Student: The target is a PH domain-containing protein from a Saprospiraceae bacterium.

Target sequence: MGDNLFPEYSEQFLEDADHEKKWLAIIQQRVEELLEKDPGLLFSHLYRLDVEESILQSILKNVSANQLPTAISEEIWKRQKARIMSRKNNPQGWILDSDF

Starting binder sequence: QEEREEAFRNAEYDAILERAQEEYRELARAIRERFREEKEEYRDNPDDPEVREELRRIRREYRRELNEALRDLLVLYAKIVYNQPRRRR

Backbone model:
Amino acid sequence: MGDNLFPEYSEQFLEDADHEKKWLAIIQQRVEELLEKDPGLLFSHLYRLDVEESILQSILKNVSANQLPTAISEEIWKRQKARIMSRKNNPQGWILDSDF
Amino acid sequence: QEEREEAFRNAEYDAILERAQEEYRELARAIRERFREEKEEYRDNPDDPEVREELRRIRREYRRELNEALRDLLVLYAKIVYNQPRRRR
Repeated sequence: MGDNLFPEYSEQFLEDADHEKKWLAIIQQRVEELLEKDPGLLFSHLYRLDVEESILQSILKNVSANQLPTAISEEIWKRQKARIMSRKNNPQGWILDSDF
Repeated sequence: QEEREEAFRNAEYDAILERAQEEYRELARAIRERFREEKEEYRDNPDDPEVREELRRIRREYRRELNEALRDLLVLYAKIVYNQPRRRR
């Protein structure tokens, strides 16, 4: 809750291309800001999302500089989607009254 | 003893990162000055569409070069974050 660098993707909008595009645009802007202002924080978040270092290093070394925010945002989306799918198969983390 | 060794190692990582940040700032300053000089050619006639297009091209190239200079720092940052002692604890 206090460490949300990126908005969480709501499961109810899975398969909603328009909502996905809006969410990705927000993520891309925030990734671009973090690359400039606090890349350590960005990379700590990627680490917590289980983005492999080899994938991140390949992006940082090989993707054109103008496409870095897009490539990183796609990895964030992949991991967010994996978390949603994991919660659907193990619903302990799906919306609970205990949040109140 | 182990706390002192960990503190020295963390200080070494901080020093390495600070040096890389300073090198980036020096390189970024040199890039900024070169593009400032290039833009000077087009200071007059800012409303000319050809001048506007050329200034836009110069700005794109400036951002590209600045981001490329930043790349080495980003690679180092990611390496340090993923490999710091006790990052999992």

The structures and the effects on binding are all computational predictions, and none is measured.

What happens when the binder takes Y77E and Y82P?

Tutor: Computed binding goes down. Both positions lie in the binder's second helix. Tyr77 rests against target Pro39, Gly40 and Phe43, while binder Tyr82 hydrogen-bonds to the backbone of target Tyr47 and Val51. The mutant cannot be placed reliably, but a charge beside a nonpolar patch and a proline within a helix are both plausible costs. The starting design remains the current lead.

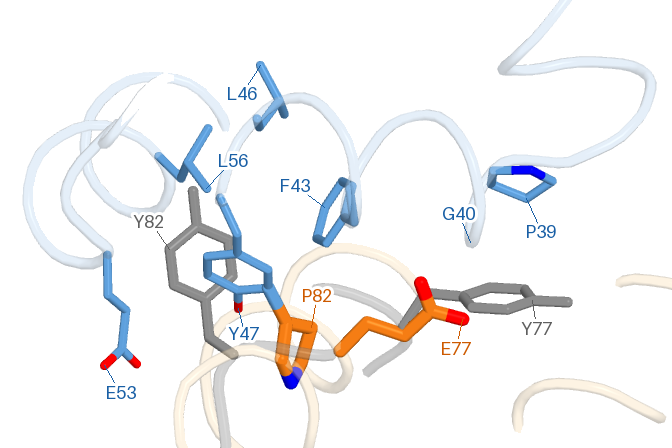
Y82P and Y77E, with old side chains in gray and new ones in orange, beside target residues in blue, including Phe43 and Tyr47. Each close-up shows one of several predicted models, with close polar atoms joined by dashes; the text counts only contacts that most of the models share.

Student: How about E68F, R71Y and V81Y?

Tutor: Computed binding goes down sharply, leaving no dependable pose. In the lead, Arg71 hydrogen-bonds to the backbone of target Leu60, Lys61 and Val63, a pattern tyrosine is unlikely to reproduce. Binder Val81 sits against target Phe43 and Ser44, where a ring may be too bulky, and binder Glu68 only grazes target Ala65. The three effects can't be separated.

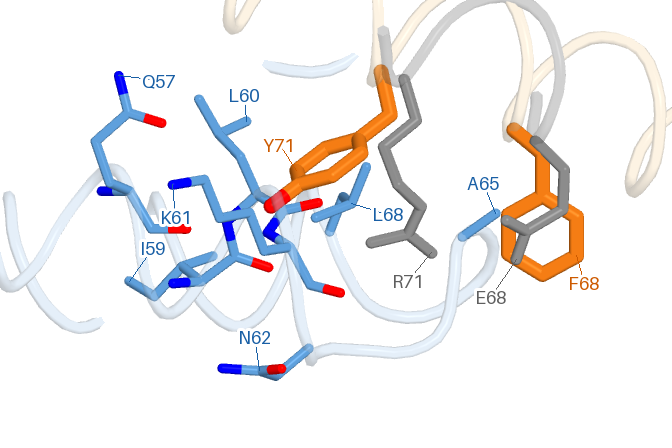
R71Y and E68F, overlaid on the earlier design's pose, near target Leu60, Lys61 and Ala65.

Student: What do R87L and R88Q do?

Tutor: Computed binding stays about level. Both arginines, near the binder's C-terminus, lean on target Tyr47, and Arg88 hydrogen-bonds to it. In the mutant, Leu87 has no lasting partner and Gln88 touches target Ser44, which suggests the original contacts are dispensable. The lead is unchanged.

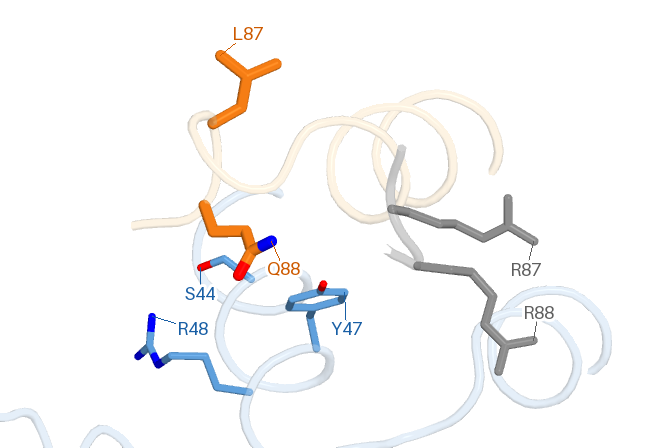
R88Q and R87L near target Ser44, Tyr47 and Arg48, with the old binder overlaid on the new pose.

Student: What about N67R, R71F and V81A?

Tutor: Computed binding goes down a long way. In the lead, Asn67 touches target Ala65. With no trustworthy pose, the causes are inferred: binder Phe71 lacks arginine's hydrogen-bond donors, and Ala81 offers less surface to target Phe43.

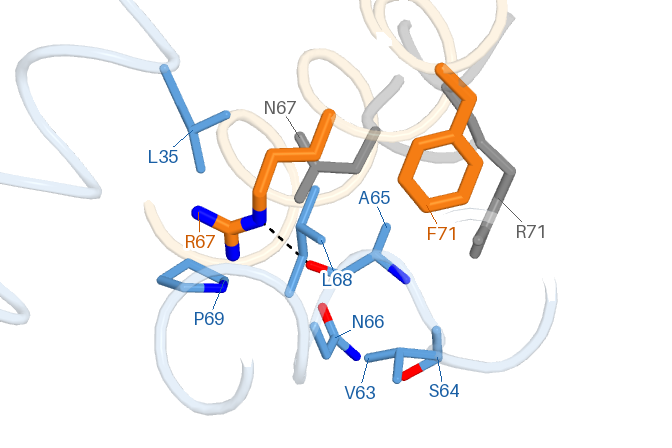
R71F and N67R near target Val63, Ala65 and Leu68.

Student: And E68P with R88P?

Tutor: This pair sends computed binding far down, and the binder's placement becomes uncertain. Since the binder tolerates losing Arg88 in an earlier mutant, Pro68 is the likelier culprit. Glu68 hardly meets the target, but it lies within the second helix, where proline removes a backbone hydrogen bond and can cause a kink.

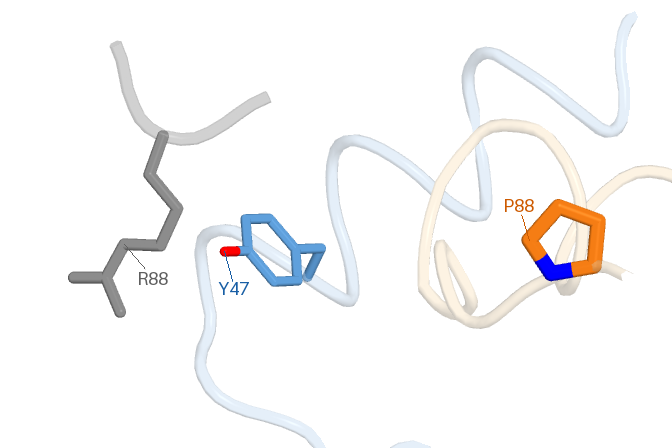
R88P beside target Tyr47, with the mutant overlaid on the earlier design's pose.

Student: What comes of R60K and R63L?

Tutor: Computed binding goes up, and this mutant becomes the current lead. Neither arginine has a lasting target contact, nor does the new Lys60, but Leu63 lies against target Glu32. Binder Tyr62 also gains a hydrogen bond to target Glu36, and binder Arg64 reaches target Ala65. The gain may come from engaging a longer stretch of the second helix.

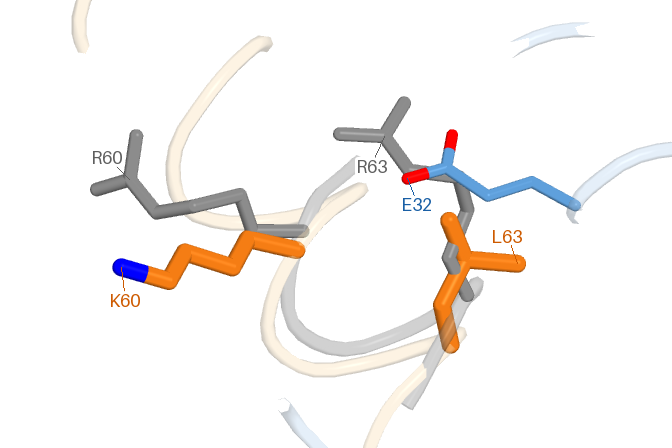
R63L and R60K near target Glu32, with the old binder overlaid on the new pose.

Student: How does that lead respond to Y82F and R89Q?

Tutor: Its computed binding goes down, so neither substitution is kept. Binder Phe82 still meets target Tyr47, Glu53 and Leu56, but has no hydroxyl for the backbone hydrogen bonds. Position 89 has no regular partner either way. Contacts also shift elsewhere: binder Leu70 gains target Leu35 and Pro39, while binder Leu63 loses target Glu32. The cost could reflect the missing hydroxyl in this setting, those shifts, or R89Q.

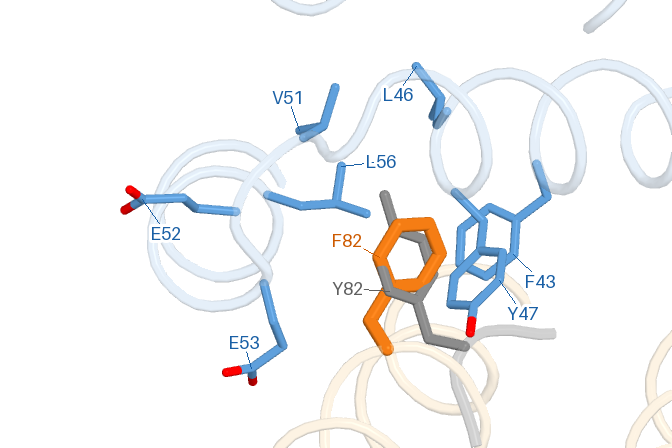
Y82F among target Tyr47, Val51, Glu53 and Leu56.

Student: What is the effect of V75I and P85M?

Tutor: Computed binding goes up, and both join the current lead. Like the valine, binder Ile75 sits against target Leu60 and Lys61, with a backbone hydrogen bond to target Gln57. Binder Pro85 has no persistent contact, whereas Met85 reaches target Ser44, Tyr47 and Arg48. Binder Arg86 also gains a salt bridge to target Glu53. A long, flexible side chain in place of proline plausibly helps both packing and the helix end.

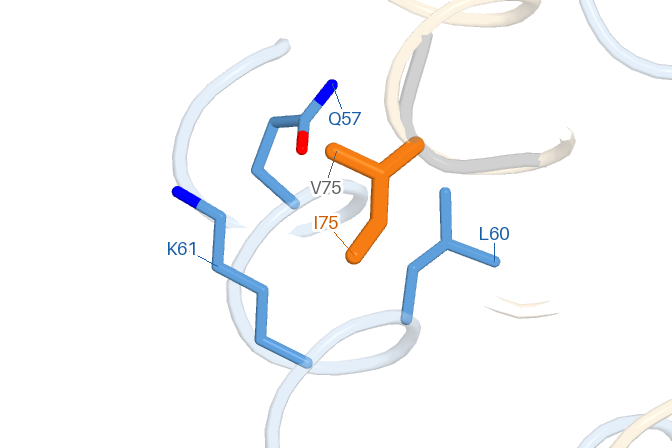
V75I beside target Gln57, Leu60 and Lys61.

Student: Suppose the lead takes K60S and M85N.

Tutor: Then computed binding goes down. Binder position 60 makes no consistent contact before or after. Asn85 keeps only target Tyr47 of methionine's three partners, and binder Arg86 loses its own contact with that tyrosine. The shorter, polar side chain probably covers this patch less well.

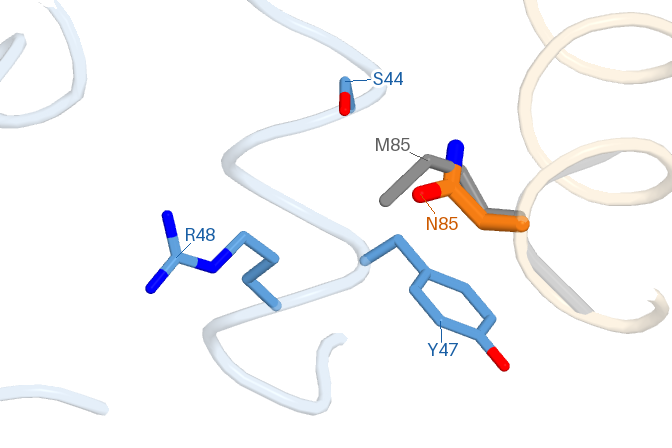
M85N beside target Ser44, Tyr47 and Arg48.

Student: What about R64E with I75V?

Tutor: Together they bring computed binding down. Binder Arg64 touches target Ala65 and Asn66, while Glu64 reaches only the latter. Binder Val75 keeps isoleucine's partners with one carbon fewer. Thinner packing or the charge reversal could be responsible.

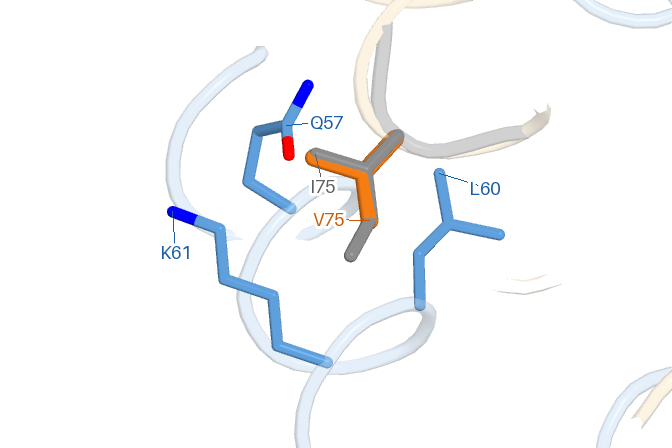
I75V beside target Gln57, Leu60 and Lys61.

Student: How do Y24F and K79S fare?

Tutor: Computed binding goes down. Tyr24, in the binder's first helix, hydrogen-bonds to the backbone of target Leu35. Phenylalanine preserves its contact with target Pro39 but cannot make that bond. Binder position 79 only brushes target Glu53 and Gln57 with either residue, so the hydroxyl is the more visible loss, though lysine's charge may matter too.

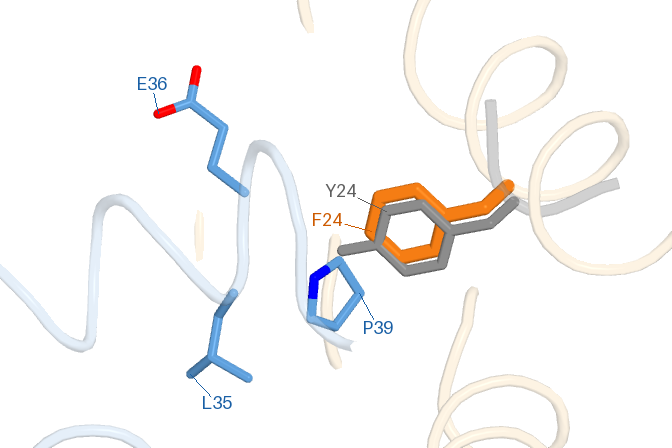
Y24F near target Leu35, Glu36 and Pro39.

Student: And Y62V with K79E?

Tutor: Here too, computed binding goes down. Binder Tyr62 lies against target Glu36 and hydrogen-bonds to it, and valine does neither. Binder Glu79 stays at the fringe of the interface, but it puts a negative charge near target Glu53, which may add repulsion.

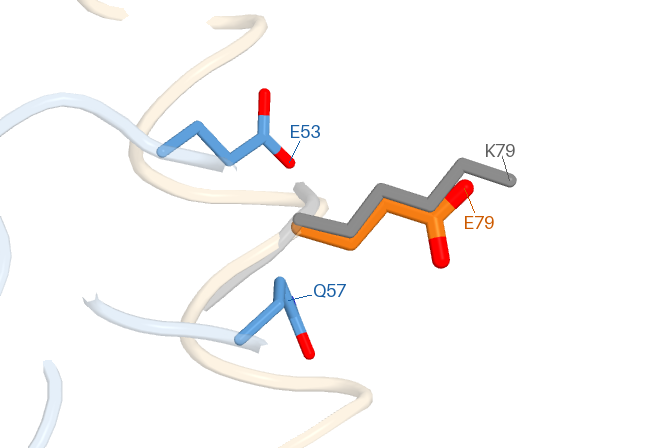
K79E near target Glu53 and Gln57.

Student: What follows from E68T and R71P?

Tutor: Computed binding goes down steeply. In the current lead, Arg71 hydrogen-bonds to the backbone of target Leu60 and Val63. Proline gives up those bonds and may distort the binder's helix as well. Binder Thr68 skims target Ala65 just as glutamate does, so R71P is the likelier cause. A new contact between binder Leu63 and target Glu36 does not compensate.

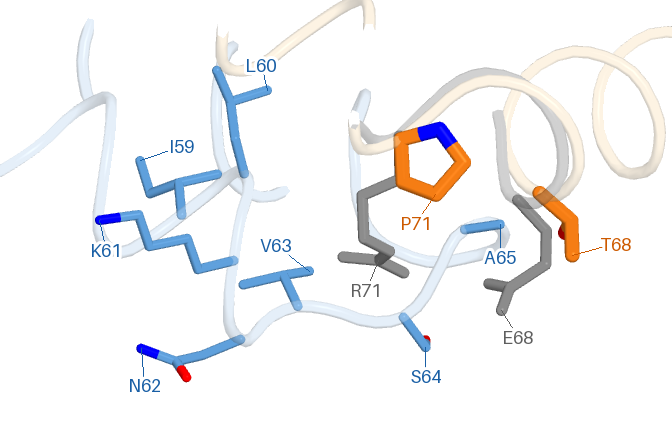
R71P and E68T near target Leu60, Val63 and Ala65.

Student: What happens with L74F and V81N?

Tutor: Computed binding goes far down, and no clear pose emerges. Binder Leu74 normally nestles among target Leu35, Pro39 and Phe43, and binder Val81 meets target Phe43 and Ser44. A rigid ring may crowd the first site, and a polar amide may suit the second poorly.

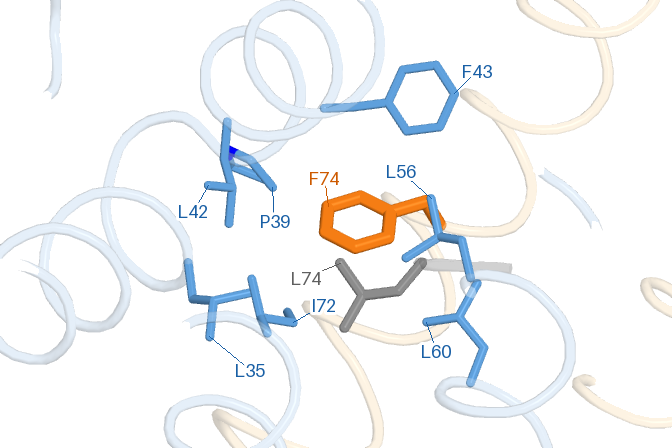
L74F among target Leu35, Pro39, Phe43 and Leu60.

Student: How about R59K, A78L and Y82L?

Tutor: They drive computed binding down by a wide margin, with the pose unresolved. Binder Ala78 fits against target Phe43 and Leu56, where there may be no room for leucine. Y82L removes both the aromatic ring and its hydrogen-bonding hydroxyl. Binder Arg59 only just reaches target Glu32 and Glu36, and lysine keeps its charge, so R59K seems the mildest change.

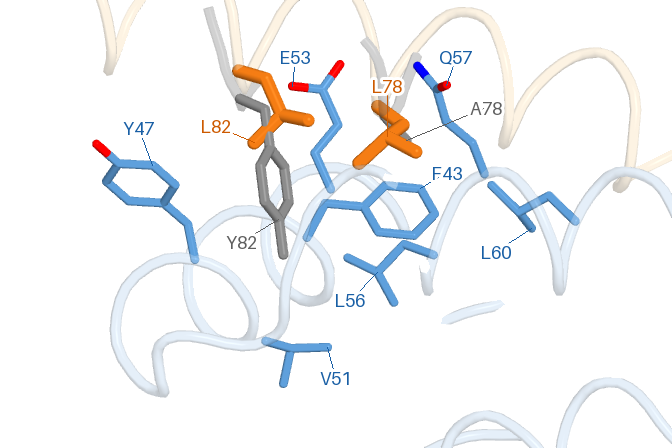
Y82L and A78L near target Phe43, Tyr47 and Leu56.

Student: What do E68Y, R71L and Y82F give?

Tutor: Computed binding goes down heavily, and the mutant has no reliable placement. Binder Glu68 is peripheral, and the earlier mutant with Y82F suffers less, which points toward R71L without isolating it. A leucine side chain cannot hydrogen-bond to the backbone of target Leu60 and Val63.

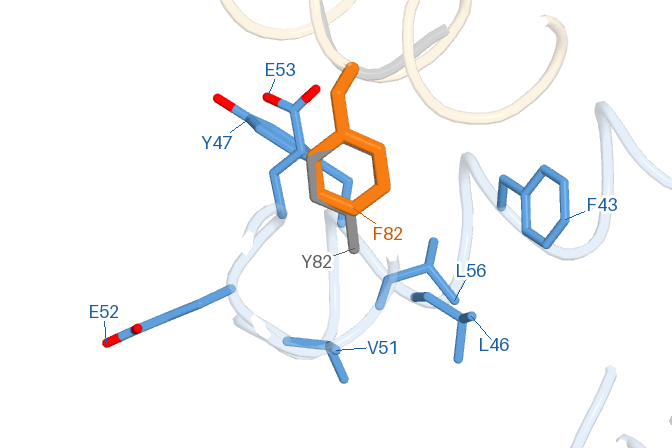
Y82F near target Phe43, Tyr47, Val51 and Glu53.

Student: And R59F, Y77M and K79G?

Tutor: With these, computed binding goes down. Binder Met77 keeps target Pro39 and Phe43 but loses Gly40. Binder Phe59 only grazes target Glu32, and binder Gly79 remains marginal. The mutant sheds two positive charges near target glutamates and puts a flexible glycine in a helix, any of which might contribute.

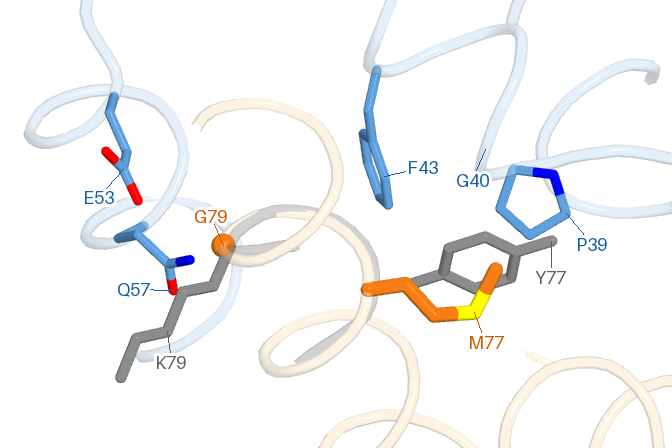
Y77M and K79G near target Pro39, Phe43, Glu53 and Gln57.

Student: What is the result of L66A, L74E and Y82T?

Tutor: Computed binding goes down drastically, and the pose is left in doubt. Binder Leu66 lies along target Glu36, which alanine may not reach. L74E would bury a charge among target Leu35, Pro39 and Phe43, and threonine is probably too short to fill the space of binder Tyr82.

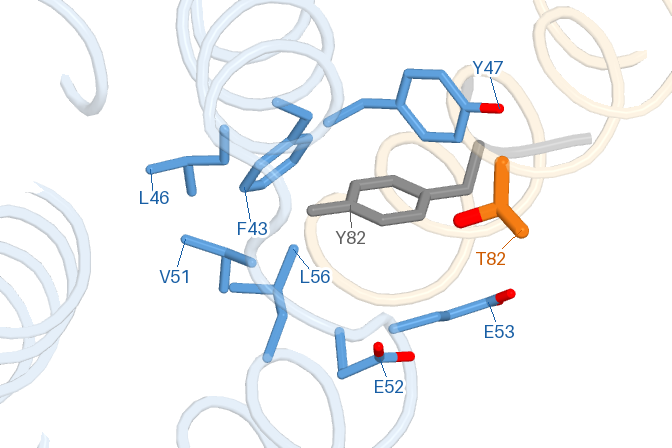
Y82T, overlaid on the earlier design's pose, near target Leu46, Tyr47 and Leu56.

Student: What about N67L, Y77M and Y82F?

Tutor: Computed binding goes up, making this the current lead. Binder Leu67 trades asparagine's hydrogen bond to the backbone of target Ala65 for nonpolar contact with target Leu35, Leu68 and Pro69. Binder Met77 stays on target Pro39 and Phe43. Binder Phe82 loses tyrosine's hydrogen bonds but adds target Phe43 to its neighbors. Y77M and Y82F also appear in mutants that fare worse, so N67L is the likeliest source of the gain, though it never occurs alone.

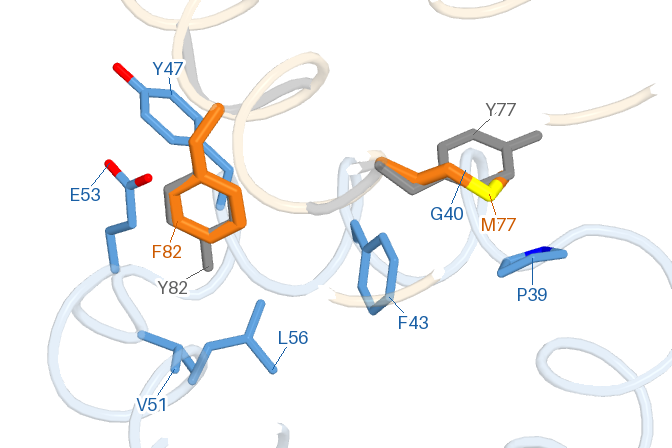
Y82F and Y77M near target Pro39, Phe43, Tyr47 and Leu56.

Student: Which design is best overall?

Tutor: This last lead, whose computed binding is far above the start's and whose interface is confidently predicted. It carries R60K, R63L, N67L, V75I, Y77M, Y82F and P85M.

Final binder sequence: QEEREEAFRNAEYDAILERAQEEYRELARAIRERFREEKEEYRDNPDDPEVREELRRIRKEYLRELLEALRDLLILMAKIVFNQMRRRR

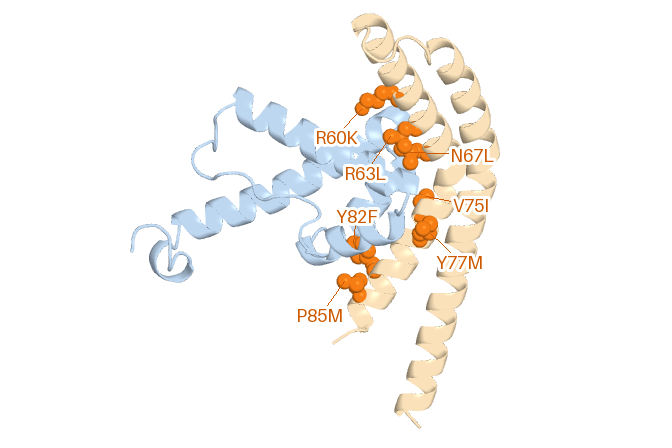
The final complex, with the target in pale blue, the binder in pale orange and side chains that differ from the start as orange spheres.

Student: So what does this target want from a binder?

Tutor: The predictions favor a long helix with a nonpolar face centered on target Phe43. Binder Leu74, Met77, Ala78, Val81 and Phe82 all touch that residue. Position 78 appears to need a small side chain, 74 and 81 moderate aliphatic ones, and 82 an aromatic ring, whose hydroxyl is dispensable in the final combination. Binder Leu67, Ile75 and Met85 extend this face.

Polar contacts flank it. Binder Arg71 hydrogen-bonds to the target backbone, and every mutant replacing it has far lower computed binding. Binder Tyr24 and Tyr62 bond to target Leu35 and Glu36, respectively. Positive charges seem to suit the edges, where binder Arg59, Lys60 and Arg86 form salt bridges with target glutamates.

The predictions disfavor proline within the second helix, charged or polar groups on the nonpolar face, and extra bulk at binder positions 74, 78 and 81. Because every mutant combines substitutions, each of these preferences remains an inference.